Student: The target is the RQC P-site tRNA stabilizing factor from Deferribacterales. Its sequence is: MRIDKLLKVLMLIKRRTVANEMADEGFVLLNGRSAKPSTKVKAGDLIELDMWNYYKKLEIVEIPLKGSVPKKDVDKYVNVLEYRTKE

The starting design, a 90-residue minibinder, is: PPESLSPPSLARFIRRRFPRDLAVELKDAIDYRLGRVSREEYMEQVIVGFVGRARELRRELPRERAEELIEAVGKIMDRLAEEKARELLQ

In silico complex, binder last:
């Protein structure tokens, strides 16, 4: 699954086009490296959202098989390892 | 481009170069303070503006200059919009 789609499917970013633009501009890291929007992801991968005003680090537990995931099930697919606001 | 990275210089630059972005972010800040949108919706709207401005500045300026300006513009844009929204809603 593409990283921009994963971010949208797991409701980490509401719109896929925003996830695409974030990755394209270098604000999304996969295993410590800047990811392209088309980069494929797998279970165990570490994703970082490194913005000017916040930082979020998460681990993929499982890749969803479907294009949508109920909100109640999102934490089945990812663990949020770190979240902090930047000042 | 701004004369310096000082807050007054950046505020003048923002009003000159990104006046529509500032107006949009002000509306978004007002909507958030009035409970019309969630914090997540508000932050995503702010991210859209930030990423778009990063792209424009990278296209218009040398890389090192653009990179230092992108963050500074984002911080001042947020501050201007939030301060104005707070003033208007007091």
């Amino acid at each position: 699954m593409r990283i921009d789609k994963l971010l949208k499917v797991l409701m980490l970013i509401k719109r896929r086009t925003v996830a695409n633009e974030m990755a394209d501009e270098g604000f999304v890291l996969l295993n410590g490296r800047s990811a392209k929007p088309s980069t494929k992801v797998k279970a165990g991968d570490l994703i970082e959202l490194d913005m000017w005003n916040y930082y979020k680090k998460l681990e993929i537990v499982e890749i969803p098989l479907k294009g949508s995931v109920p909100k109640k099930d999102v934490d089945k697919y990812v663990n949020v390892l770190e979240y902090r606001t930047k000042e | 481009p701004p004369e310096s990275l000082s807050p007054p210089s950046l505020a003048r630059f923002i009003r000159r170069r990104f006046p529509r972005d500032l107006a949009v972010e002000l509306k978004d800040a007002i909507d958030y303070r009035l409970g019309r949108v969630s914090r997540e919706e508000y932050m995503e709207q702010v991210i859209v503006g930030f990423v778009g401005r990063a792209r424009e500045l990278r296209r218009e300026l040398p890389r090192e200059r653009a990179e230092e300006l992108i963050e500074a513009v984002g911080k001042i844009m947020d501050r201007l919009a939030e301060e104005k929204a707070r003033e208007l809603l007091q």

Where does it sit?

Tutor: Its third and fourth helices cover a hydrophobic patch formed by target V18, M22, F27, M51 and W52, bordered by charged residues including K14, R15 and E25. All structures and effects on binding here are computed, not measured.

Student: With that design as the baseline, what does the step I47F/G74N do?

Tutor: It is predicted to weaken binding. Binder I47 nestles against target V18, M22, M51 and W52, while binder G74 grazes W52. Larger residues may crowd this patch, but the variant has no reliable pose to confirm it.

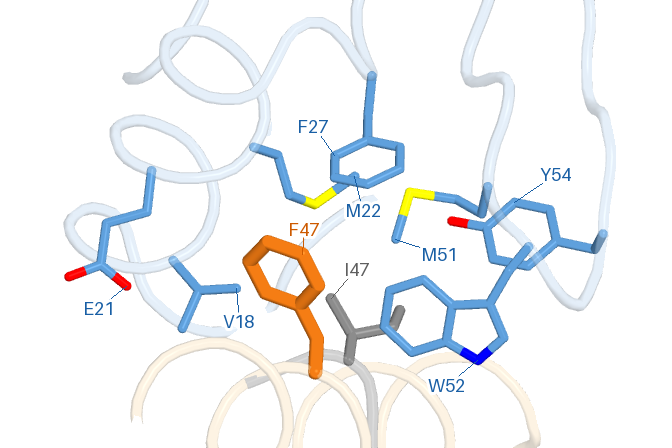
I47F, with the old side chain gray, the new one orange, and target residues including V18, M22 and W52 blue. Throughout, dashed lines are the polar contacts of just the one model drawn; the text counts only contacts that most of the models share.

Student: And D28H/V51I?

Tutor: Predicted binding is about unchanged, so the baseline stays. Binder position 28 makes no lasting contact either way. I51 keeps the valine's contacts with target E21 and M22 but loses E25 and F27, apparently at little cost.

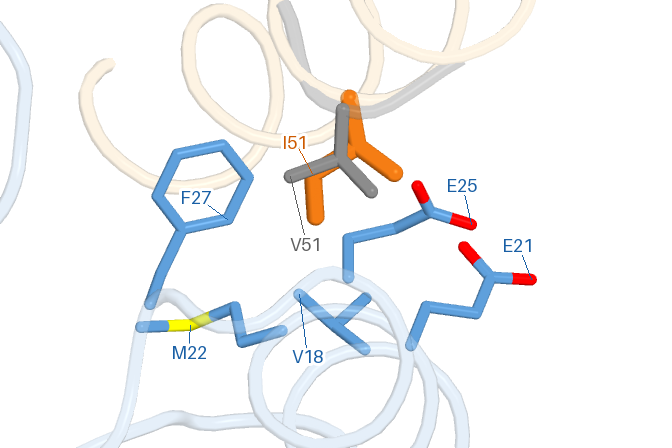
V51I beside target E21, M22, E25 and F27.

Student: What about V48D/F50I?

Tutor: That variant is predicted to bind far more weakly and cannot be placed reliably. Binder F50 lies against target F27, M51 and W52, and isoleucine lacks its broad aromatic face. V48D may also put a charge too near hydrophobic target V18.

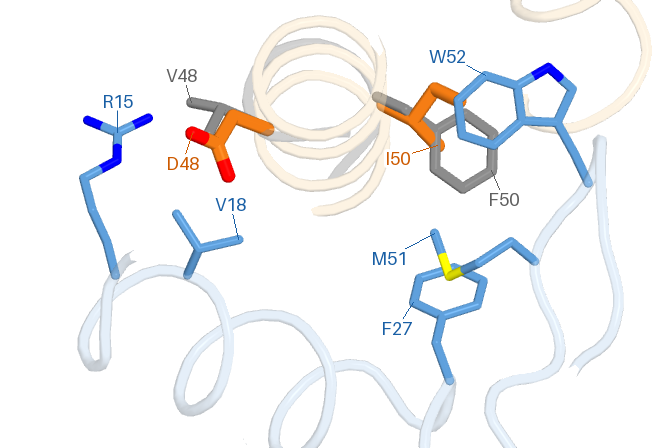
V48D/F50I overlaid on the baseline pose, with target R15, V18, F27 and W52.

Student: How does E44R/I47R fare?

Tutor: It is predicted to weaken binding greatly, leaving no trustworthy pose. Binder E44 forms a salt bridge with target R15 and hydrogen bonds to the backbone of K14 and R15. Arginine probably repels that positive loop, while I47R brings charge into the hydrophobic patch.

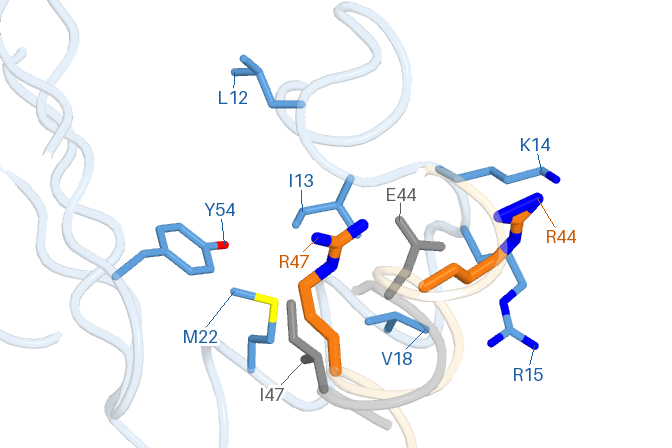
E44R/I47R overlaid on the baseline pose, with target K14, R15, V18 and M22.

Student: And Y42F/R55E?

Tutor: Much weaker binding is predicted, with no settled pose. Binder Y42 has no regular target partner, whereas R55 pairs with target E25. Turning that attraction into repulsion is the likelier cause.

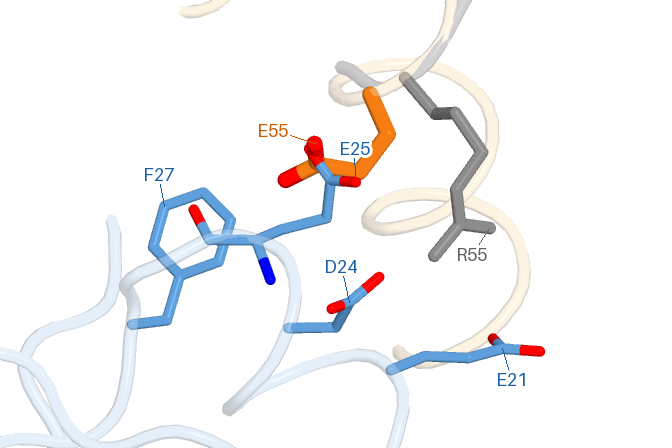
R55E overlaid on the baseline pose, near target E21, D24 and E25.

Student: What happens with F50Y/A54L?

Tutor: The pair is predicted to weaken binding sharply, and its placement is uncertain. Both original residues rest on target F27, where there may be no room for an added hydroxyl or a larger side chain.

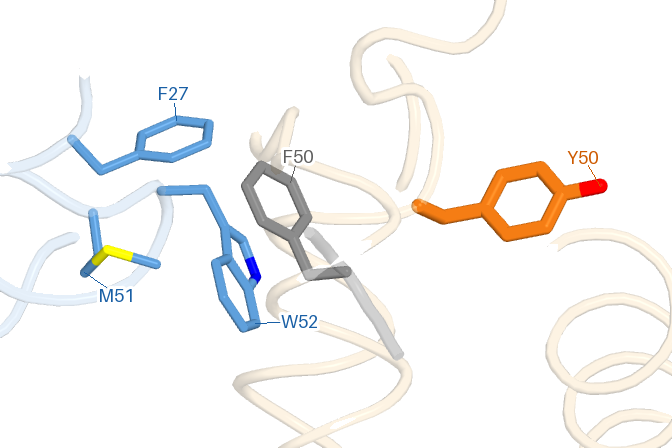
F50Y overlaid on the baseline pose, with target F27, M51 and W52.

Student: And F50L/K75Y?

Tutor: This design is predicted to bind much more weakly, without a dependable pose. Binder K75 only brushes the target, so losing the F50 ring is the stronger suspect, though neither mutation is isolated.

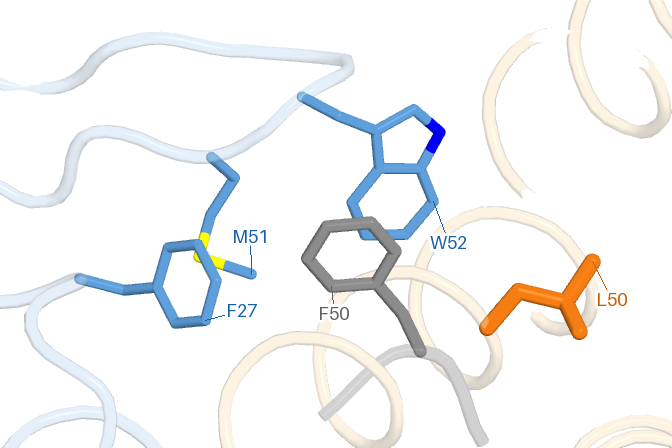
F50L overlaid on the baseline pose, with target F27, M51 and W52.

Student: What does E41D/V46L do?

Tutor: It is predicted to strengthen binding greatly and becomes the baseline. Binder D41 keeps the salt bridge to target K14, and L46 still touches target W52. Leucine may fit better or favor the helix more than valine, but the unchanged contacts do not explain the gain.

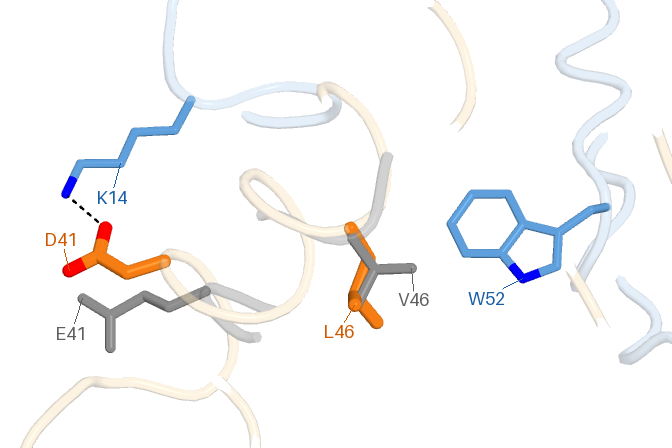
E41D/V46L with target K14 and W52.

Student: How about A54F/I70L?

Tutor: Binding is predicted to weaken severely, and no clear pose emerges. Binder A54 sits against target F27, which binder I70 just reaches. As with A54L, extra bulk may hold the helix away.

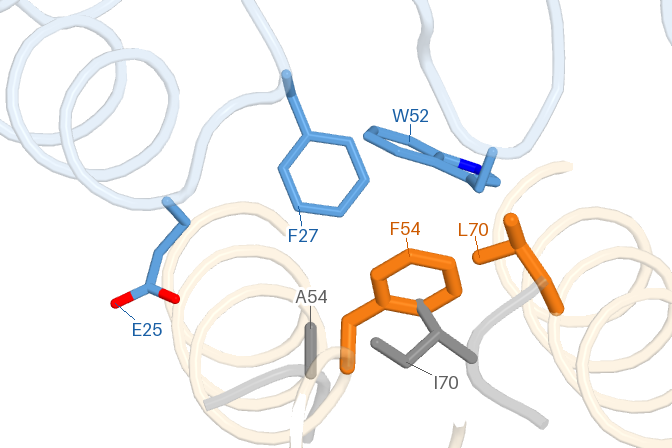
A54F/I70L with target E25, F27 and W52.

Student: And Q45E/E71K?

Tutor: This variant is predicted to bind more tightly, so both mutations join the baseline. Binder position 45, previously unpartnered, gains a salt bridge to target R15. Binder K71 trades a bridge with target K86 for one with D50 and touches M51 as well as W52, while binder I70 settles onto target F27. Together these gains seem to outweigh having the lysine near positive K86.

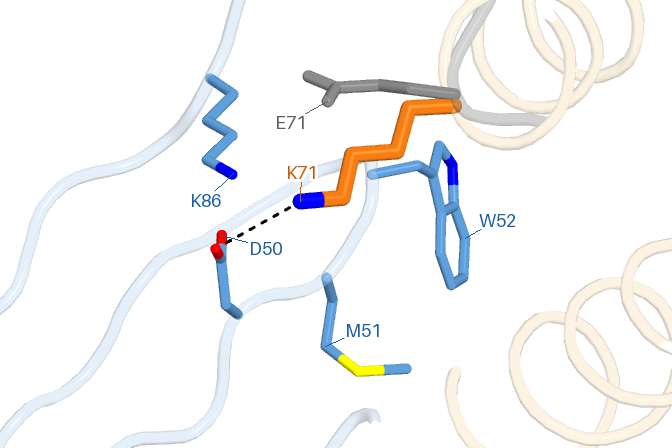
E71K with target D50, M51, W52 and K86.

Student: What comes of E45W/K75G?

Tutor: It is predicted to weaken binding. Binder W45 finds no stable contact, and positions 44 and 45 both lose their salt bridges to target R15, a plausible cause. Binder position 75 still skims target W52, though glycine could loosen its helix.

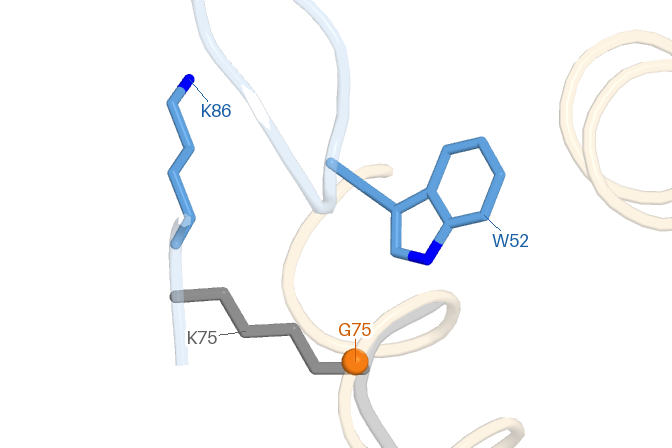
K75G near target W52 and K86.

Student: And I47E/V51I?

Tutor: Weaker binding is predicted. Binder E47 gains a hydrogen bond to target Y54 but leaves V18 and M22, and binder E44 loses its bond to the target K14 backbone. I51 again gives up target E25 and F27. Since that seemed tolerable earlier, I47E is probably responsible.

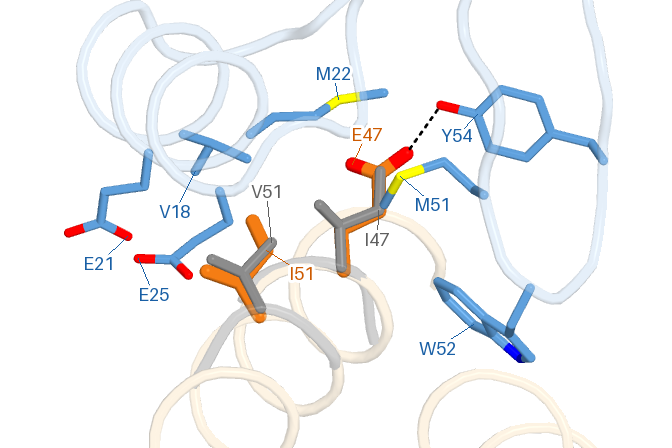
I47E/V51I with target V18, E21, M22, W52 and Y54.

Student: What about E44R/L46V?

Tutor: This step is predicted to weaken binding greatly, with no credible pose. It removes the acid that grips the target K14 and R15 loop and shortens the side chain on target W52. Either could contribute.

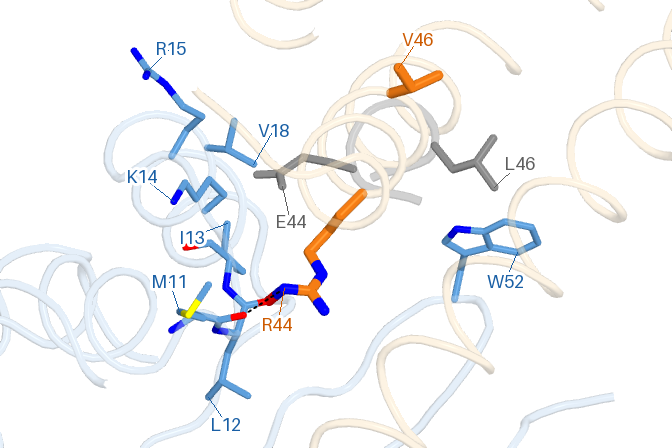
E44R/L46V with target K14, R15, V18 and W52.

Student: And K71F/G74P?

Tutor: Predicted binding stays about level, and the baseline is kept. Binder F71 loses the bridge to target D50 but lies against F27, M51 and W52, while P74 makes fuller contact with W52 than glycine does. Hydrophobic packing may make up for the lost charge pair.

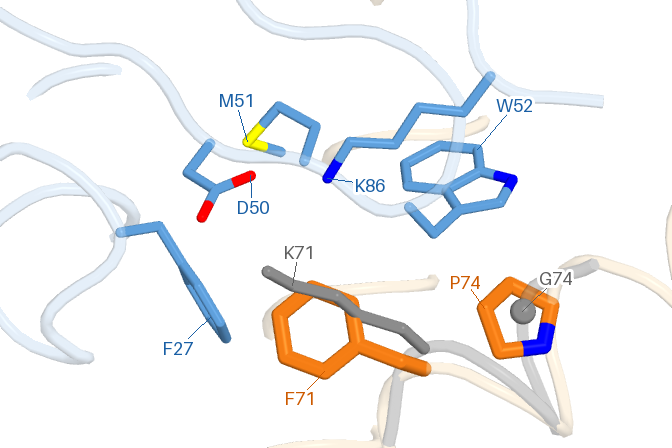
K71F/G74P with target F27, D50, M51 and W52.

Student: How does L46M/I47A do?

Tutor: It is predicted to bind more weakly. Both positions still touch target W52, but alanine no longer reaches V18, M22 or M51, and binder K71 also loses target M51. A new contact between binder M43 and target Y54 apparently cannot compensate.

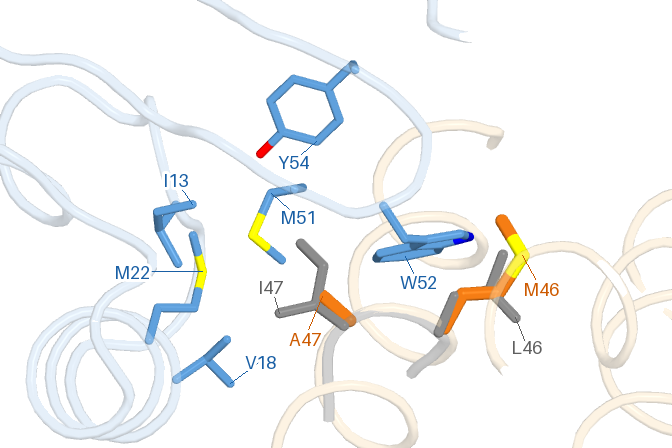
L46M/I47A with target V18, M22, M51, W52 and Y54.

Student: And K71E/D78Y?

Tutor: Binding is predicted to weaken sharply. Binder E71 loses target D50 and M51, and Y78 touches target W52 without the aspartate's hydrogen bond. Binder I47 and I70 lose target W52 and F27 respectively, while binder E40 pairs with the target's own K71, suggesting a shifted fit.

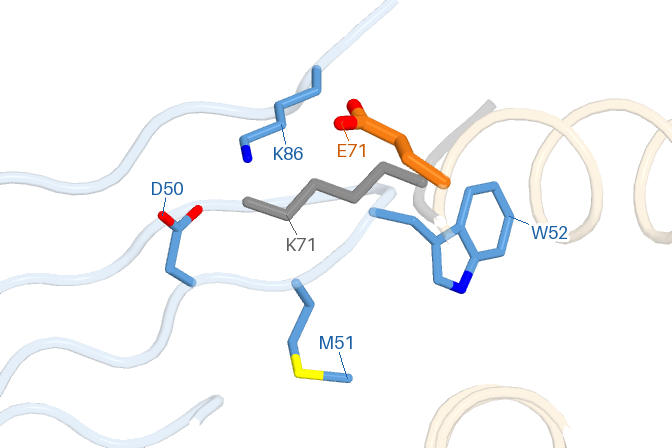
K71E with target D50, M51, W52 and K86.

Student: What does K71G/K75R do?

Tutor: It is predicted to bind far more weakly. Binder G71 gives up target D50 and M51 and scarcely reaches W52. Binder R75 now leans on W52 and R55 gains a bridge to target D24, but the missing side chain, and perhaps a less stable helix, seem to matter more.

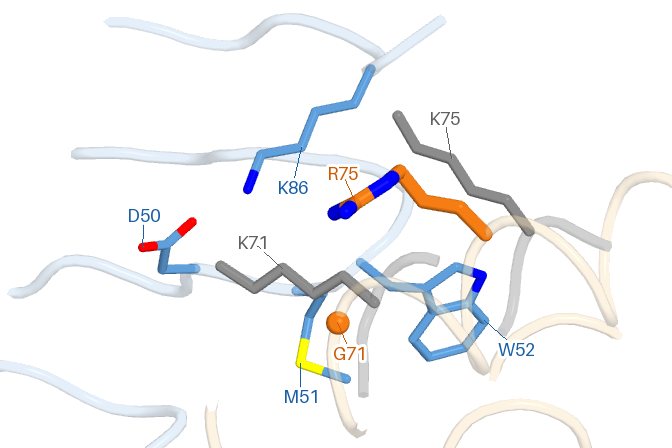
K71G/K75R with target D50, M51, W52 and K86.

Student: Which design ranks best overall?

Tutor: The one carrying E41D/Q45E/V46L/E71K, predicted to bind far more tightly than the start, with a confidently modelled interface: PPESLSPPSLARFIRRRFPRDLAVELKDAIDYRLGRVSREDYMEELIVGFVGRARELRRELPRERAEELIKAVGKIMDRLAEEKARELLQ

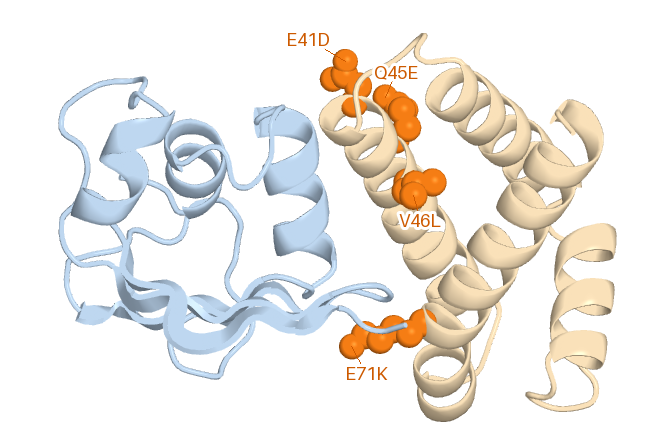
The final complex, with the target pale blue, the binder pale orange, and side chains that differ from the start as orange spheres.

Student: So what does this target want from a binder?

Tutor: The predictions favor a closely fitted hydrophobic center. Binder L46 covers target W52, I47 spans target V18, M22, M51 and W52, and aromatic F50 and small A54 meet target F27. Binder position 51 appears to accept valine or isoleucine.

Around that center they favor complementary polar groups: acids at binder 41, 44 and 45 for target K14 and R15, arginines at 55 and 58 for target E25, and D78 to hydrogen bond with target W52. Binder position 71 suits lysine, although phenylalanine does about as well alongside P74.

They argue against reversing the charges at binder 44 or 55, replacing F50, enlarging A54, putting glycine at 71, or making position 47 charged, tiny or aromatic. Because the mutations come in pairs, each preference for a single position remains an inference.